# Mutational analysis of a nanobody designed against an ASCH domain-containing protein

The target, an ASCH domain-containing protein, had the sequence: METTPKESAPLTVTYPGAAYWAFGDSPQMADELGALVVGGIKTATCCSLQAYQQDASSPRIGDYSVILNGRERPLAVIRTTALRLLRFCDVTAEMAAKEGEGDLSLAYWRETHRAFFERAGHWSEEMALVVEEFMLVATL

The starting binder, a 116-residue nanobody, had the sequence: EVKLVESGGGLVQPGGSLRLSCAASGSLSRLNVMGWYRQTPGKQRDLVADISLDGTTNYGDSVKGRFTISRDNTKNTVYLQMNSLKPEDTAVYYCYGLMRSGFEYWGQGTQVTVSS

The predicted pose of the binder on its target:
């Protein structure tokens, strides 16, 4: 979000090739999770290894992403700093807290992500995940 | 919330063609991957084809050269052109969508039957 600074260059010039996307599966979640990124609370996200590999545009270390809010407007720029291969059962409380959801606990993370993967039809304790860590580069 | 709605299935003779479409409804962020899987009774769903936002495509071996996937990002819609259909292509075809965040969506499925 711009405040009262001078006009900045267009995002496509400053961050050429950056992917544009929003967190969550609804406009409300995009707003809520995006706010956590802007607030410095959310510094990680995850998906299954299968989903990561299936998406040709999955992030590489050093890639920029423009995070959109629930109205599909740019909210923040992040940069991917780490990718970690973990099993669901091996996610730690520290990593769960970096996702920034709920009370930040591992128990909350496990409950919500198990429910998600069960709806998708492929949850197991041993399923492989890619955990992406990122840093906030700019608020827009 | 995203919902995927398929259309275009049906009965066709061997050697015929069908075109499937799937629209993502809702005011959500774009789906990073859209595509199609198919399933016969008692078997796992198999990839037919998918396409990423940048246009990168993947095809299952048994359909390569006969099927063409495309997408219209402004309508959040994916299309599957199926040519030279064979009886072994008979299956329920499920629309598939993947958000960057890792959320996956499945349609209800549409029956394709290839029979003389």
């Amino acid at each position: 979000m711009e405040t009262t600074p001078k006009e900045s260059a267009p995002l496509t010039v400053t961050y050429p090739g950056a992917a544009y996307w929003a967190f969550g599966d609804s406009p409300q979640m995009a707003d809520e999770l995006g706010a956590l990124v802007v607030g410095g609370i959310k510094t990680a996200t995850c998906c299954s290894l299968q989903a990561y590999q299936q998406d040709a545009s999955s992030p590489r270390i050093g890639d920029y992403s423009v995070i959109l809010n629930g109205r599909e407007r740019p909210l923040a720029v992040i940069r991917t700093t780490a990718l970690r291969l973990l099993r669901f059962c091996d996610v730690t409380a520290e990593m769960a807290a970096k996702e920034g959801e709920g009370d930040l606990s591992l128990a909350y993370w496990r409950e919500t992500h198990r429910a998600f993967f069960e709806r998708a039809g492929h949850w197991s304790e041993e399923m492989a995940l890619v955990v992406e860590e990122f840093m906030l580069v700019a608020t827009l | 919330e995203v919902k995927l709605v398929e259309s275009g299935g049906g009965l066709v003779q061997p050697g015929g063609s069908l075109r499937l479409s799937c629209a993502a409804s809702g005011s959500l962020s774009r789906l990073n991957v859209m595509g199609w899987y198919r399933q016969t009774p008692g078997k796992q769903r198999d990839l037919v084809a998918d396409i990423s936002l940048d246009g990168t495509t993947n095809y299952g071996d048994s359909v390569k050269g006969r099927f063409t996937i495309s997408r219209d990002n402004t309508k959040n819609t994916v299309y599957l052109q199926m040519n030279s259909l064979k009886p072994e292509d008979t299956a329920v075809y499920y629309c598939y969508g993947l958000m960057r965040s890792g959320f996956e969506y499945w349609g209800q499925g549409t029956q394709v039957t290839v029979s003389s």

The target site comprised strand residues Y20, W21, C47, S65 and E132, loop residues A22–S26, D55–P59 and E72, and helical residues P27, M29, A30, A51, Y52, Q54, F116 and A120. Both chains are numbered sequentially, without an antibody numbering scheme.

All structures and binding changes were computed from predicted interfaces, and none was measured. Each variant was compared with the baseline, the best design up to that point. The first baseline was the starting nanobody, which the model could not place confidently on the target.

## 1. T56→S and E104→L

Binder T56 in CDR2 and E104 in CDR3 had no assignable contacts. According to the structural model, replacing them with serine and leucine decreased binding. The variant also lacked a reliable pose, so contacts offered no explanation, and both mutations were dropped.

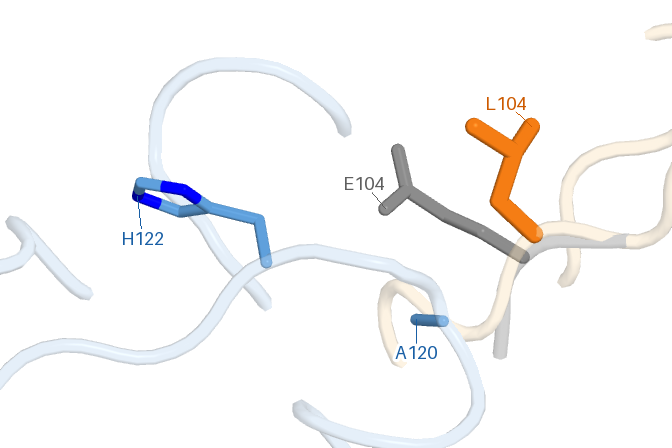
E104→L near target A120 and H122, with the old side chain in gray, the new one in orange and target residues in blue. In every panel, a dashed line is a polar contact in that particular model; the description keeps to bonds found in a majority of the models.

## 2. Y96→D

This mutation exchanged an aromatic residue at the base of CDR3, with no established partner, for a small acidic one. Checked in silico, it looked like a downgrade. The binding mode remained unresolved, leaving the cause unknown, and tyrosine was retained.

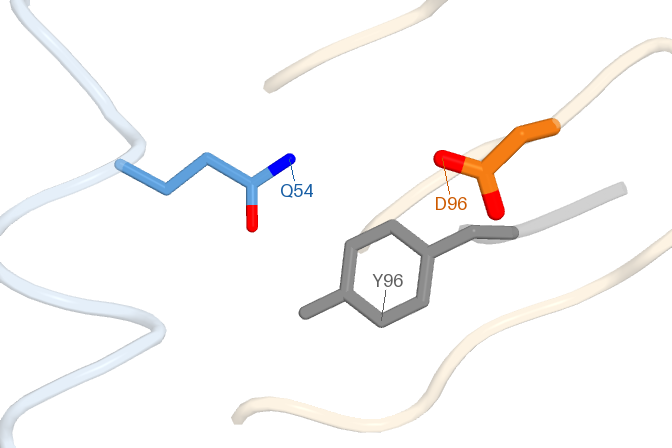
Y96→D beside target Q54.

## 3. R100→I and Y105→R

These mutations removed one positive charge from CDR3 and introduced another, at positions whose contacts were undefined. Against the baseline, the variant lost on predicted affinity. It yielded no trustworthy complex from which to judge either mutation, and neither was kept.

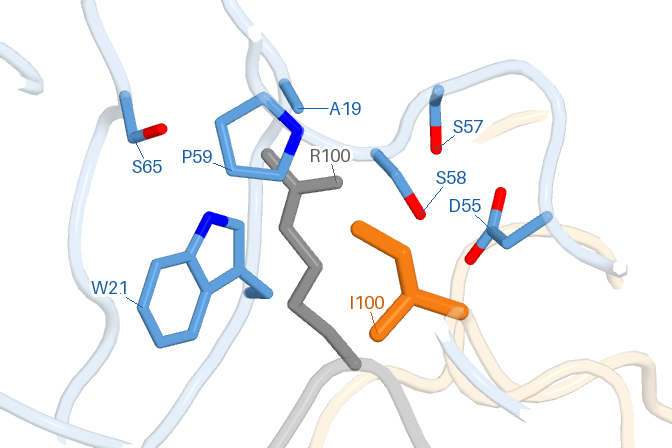
R100→I with target W21, D55, S57, S58 and P59.

## 4. S29→V and E104→L

Binder S29 in CDR1 and E104 in CDR3, neither with known contacts, were both made hydrophobic. The model predicted that this decreased binding, and the placement stayed uncertain. E104→L had now appeared in two weaker variants, but never alone, so its own effect was unclear. The starting design remained the baseline.

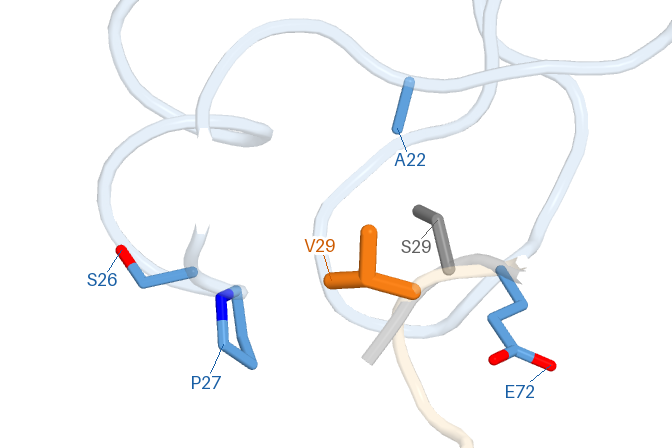
S29→V near target A22, S26, P27 and E72.

## 5. M99→N and G102→M

In CDR3, M99 became polar and G102 acquired a flexible hydrophobic side chain; neither had previously had a defined partner. In silico, the pair looked like a large upgrade, and it became the baseline.

The nanobody now adopted a confident pose. Binder N99 hydrogen-bonded to the backbone of target G24, while M102 packed against target C47 and A51. A polar anchor beside a hydrophobic contact plausibly settled the loop, although the two contributions could not be separated.

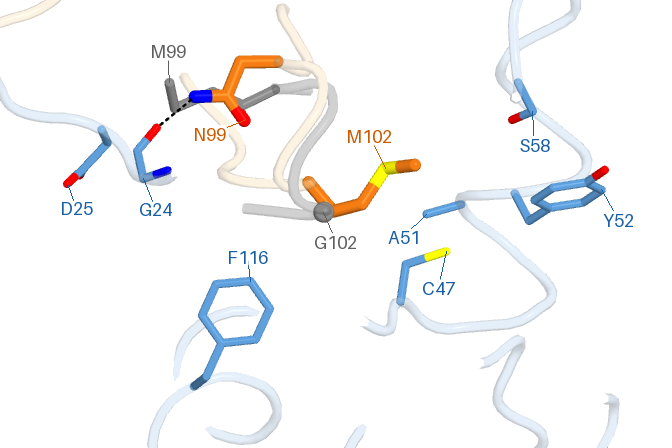
G102→M and M99→N with target G24, D25, C47, A51 and Y52.

## 6. S101→F

Binder S101 in CDR3 lay against target G24 and hydrogen-bonded to its backbone. Against the baseline, the phenylalanine variant lost heavily on predicted affinity. The confident pose disappeared, probably because the ring could neither fit so near the target backbone nor supply the hydrogen bond. Serine was retained.

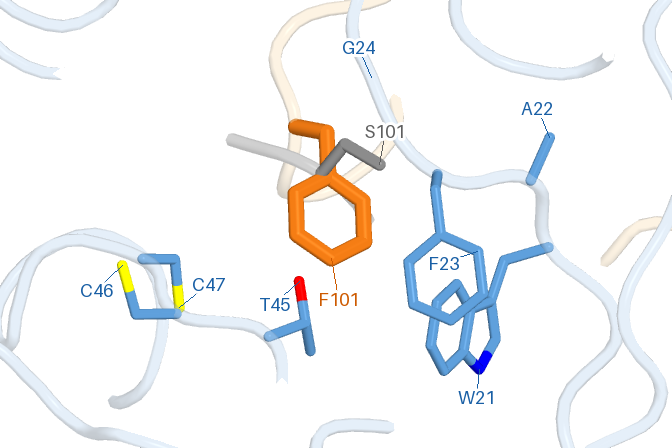
S101→F with target W21, A22, F23, G24 and C47.

## 7. S101→T

Threonine preserved the hydroxyl group of the serine that contacted target G24, while adding a methyl group. According to the model, it sharply decreased binding, and the complex again could not be placed reliably. A hydroxyl alone thus seemed insufficient. Together with the phenylalanine result, this suggested a space too tight for even a small branch, and S101 stayed.

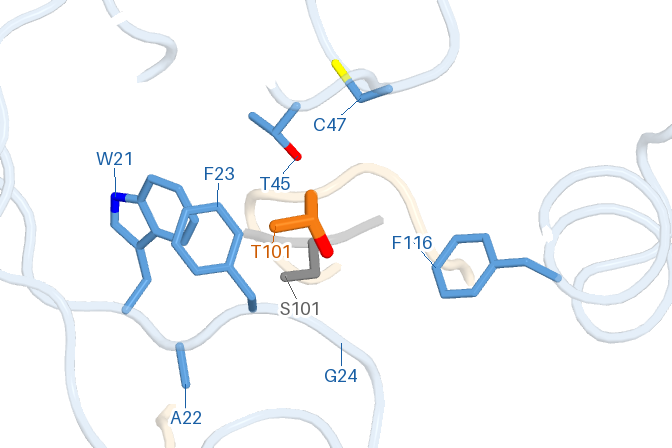
S101→T with target A22, F23, G24 and F116.

## 8. Y96→D

This mutation was repeated on the current baseline, in which binder Y96 packed against target Q54 and hydrogen-bonded to it. The computation indicated a large downgrade, and no dependable pose remained. Aspartate probably lacked both the reach and the flat surface that tyrosine offered the glutamine, and it was again discarded.

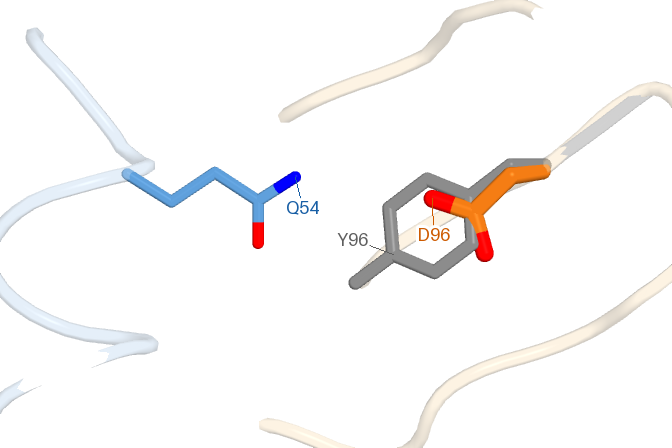
Y96→D beside target Q54, with the variant superimposed on the earlier design's pose.

## 9. M102→F

Binder M102 rested on target C47 and A51. Against the baseline, the phenylalanine variant won on predicted affinity and was carried forward.

F102 kept those contacts and also reached target Y52, while binder S101 gained a hydrogen bond to the backbone of target A22. The broad, rigid ring likely covered this hydrophobic patch more fully than methionine had.

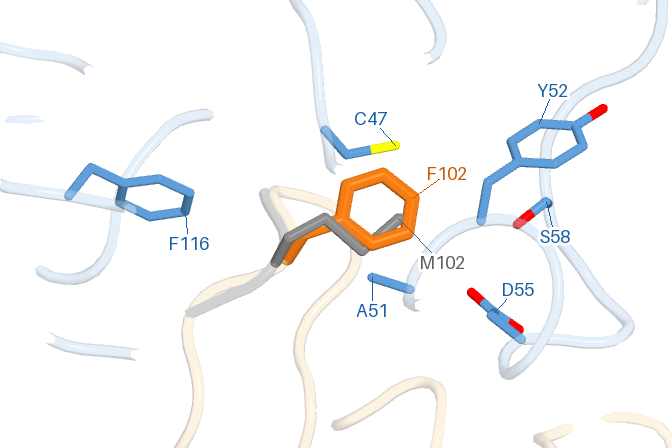
M102→F with target C47, A51 and Y52.

## 10. L28→S and Y105→R

Binder L28 in CDR1 packed against target A22, S26, P27 and E72, and its backbone hydrogen-bonded to E72. Y105 in CDR3 only grazed target D25. According to the model, the two mutations greatly decreased binding, and both were rejected.

The pose was no longer credible. Loss of the leucine's packing was a plausible cause, but Y105→R, which had also appeared in variant 3, could have contributed.

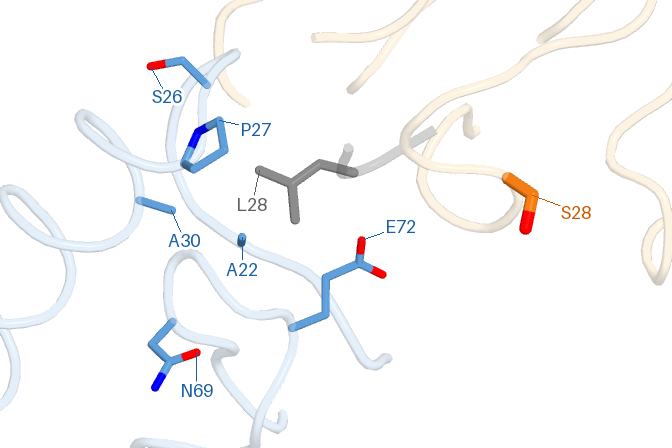
L28→S with target A22, S26, P27 and E72, with the variant superimposed on the earlier design's pose.

## 11. D50→T

Binder D50 in CDR2 formed a hydrogen bond with target Q54. Checked in silico, threonine looked like a substantial downgrade, so aspartate stayed.

T50 made only marginal contact with Q54. Elsewhere, binder S52 stopped packing on target A56 and S101 lost its bond to target A22, although N32 gained one to target S57. The carboxylate was probably better placed to accept a hydrogen bond from the glutamine amide, and may have steadied the neighboring contacts.

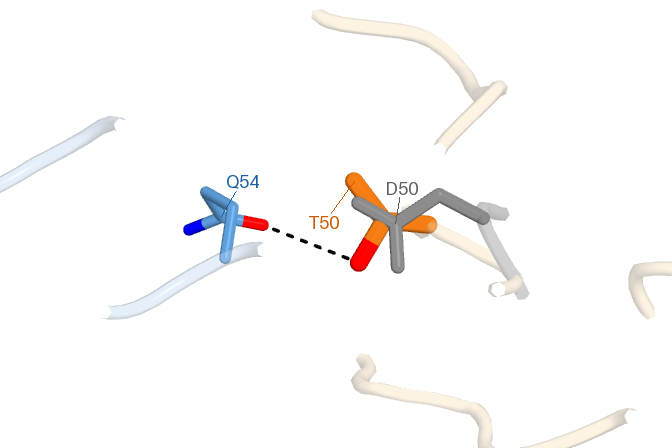
D50→T beside target Q54.

## 12. L28→Y and N32→H

Both mutations introduced rings into CDR1, where L28 lay among target A22, S26, P27 and E72, and N32 packed against and hydrogen-bonded to target D55. Against the baseline, the variant lost by a wide margin on predicted affinity and was set aside.

Y28 packed on target D25, S26, P27 and A30, giving up A22 and E72. H32 retained D55 and added a hydrogen bond to target S57. Binder E104, Y105 and W106 gained hydrogen bonds to target H122, D25 and the A120 backbone, respectively, but V33 lost its packing on target Q54 and S52 lost its hold on target A56. The bulkier residues may have shifted the nanobody, with the new bonds failing to compensate.

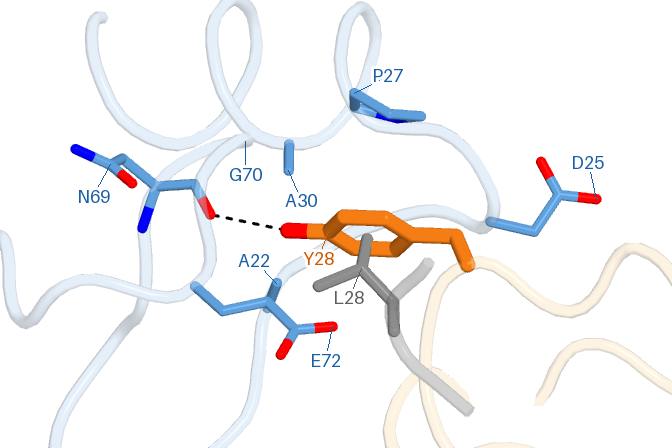
L28→Y with target A22, D25, P27, A30 and E72.

## 13. V33→L and L53→A

Binder V33 in CDR1 packed on target Q54 and D55, whereas L53 in CDR2 only brushed target S57. The model predicted that enlarging the first and shortening the second strongly decreased binding, and neither mutation was kept.

L33 retained both partners, but A53 had no persistent contact. Binder N32 and Y96 lost their packing on target D55 and Q54, respectively, and S52 lost its hydrogen bond to the target A56 backbone. The longer leucine may have crowded its neighbors, though a role for A53 could not be excluded.

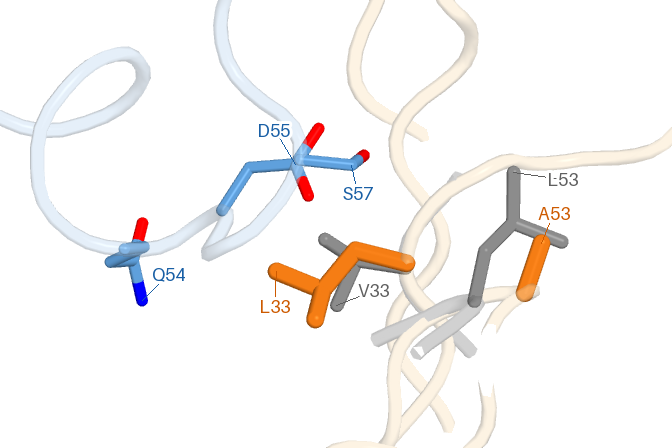
V33→L and L53→A with target Q54, D55 and S57.

## 14. L28→Y and N99→R

Here the replacement of L28, with its contacts around target P27 and E72, was paired with that of N99, which bonded to the target G24 backbone. In silico, the combination looked like a severe downgrade, and the baseline stood.

No convincing pose emerged. Since variant 12 had retained one with Y28, the long, charged arginine may have further disrupted the fit at G24, although neither mutation was tested alone.

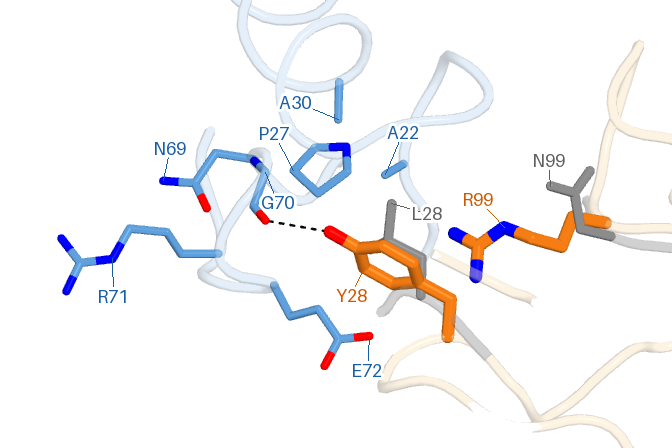
L28→Y and N99→R, in a view that includes target A22, P27, A30 and E72.

## 15. L53→I and Y105→H

Both binder residues were peripheral, with L53 lightly touching target S57 and Y105 lightly touching target D25. Against the baseline, the variant won on predicted affinity, and both mutations were kept.

I53 and H105 made the same faint contacts, and binder S101 lost its hydrogen bond to target A22. The contacts therefore did not explain the gain, which could not be assigned to either mutation.

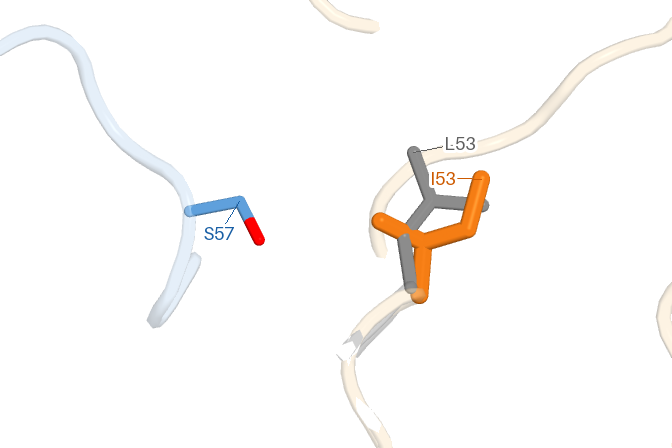
L53→I beside target S57.

## The resulting design and the preferences of the site

Variant 15 was the best design overall, with a confidently modelled interface and far stronger predicted binding than the start. It carried L53→I, M99→N, G102→F (by way of methionine) and Y105→H.

Its sequence was: EVKLVESGGGLVQPGGSLRLSCAASGSLSRLNVMGWYRQTPGKQRDLVADISIDGTTNYGDSVKGRFTISRDNTKNTVYLQMNSLKPEDTAVYYCYGLNRSFFEHWGQGTQVTVSS

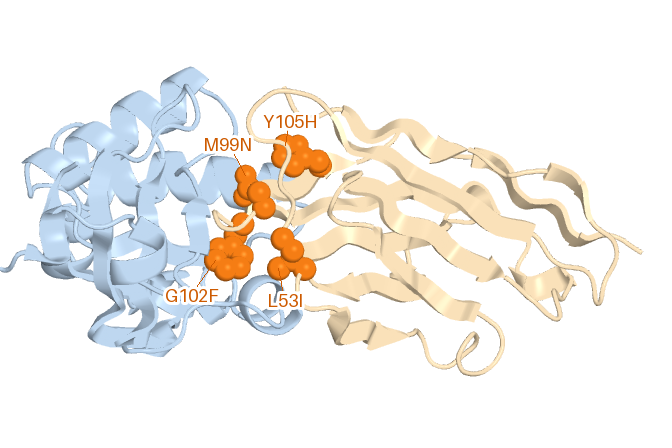
The final complex, with the target in pale blue, the binder in pale orange and side chains that differed from the start as orange spheres.

The predictions favored a CDR3 that combined compact polar residues with aromatic packing. Binder N99 and S101 hydrogen-bonded to the target G24 backbone, and phenylalanine at 102 suited target C47, A51 and Y52 better than methionine. Binder R100 formed a salt bridge with target E132 and packed on W21 and P59, while F103 covered target G24, D25, M29 and F116, although neither was mutated in isolation.

Target Q54 formed a second focus, hydrogen-bonded by binder Y37, D50 and Y96, with V33 packed alongside. Nearby, binder N32 and S52 held target D55 and A56. Around target P27 and E72, the medium-sized hydrophobic L28 was favored, though its replacements always came with another mutation.

The predictions argued most clearly against enlarging S101, replacing D50 with threonine or exchanging Y96 for aspartate. More tentatively, they disfavored serine or tyrosine at 28, arginine at 99 and added bulk at 32 or 33. Preserving the close fit at target G24 and Q54 appeared to matter more than adding hydrogen bonds at the rim.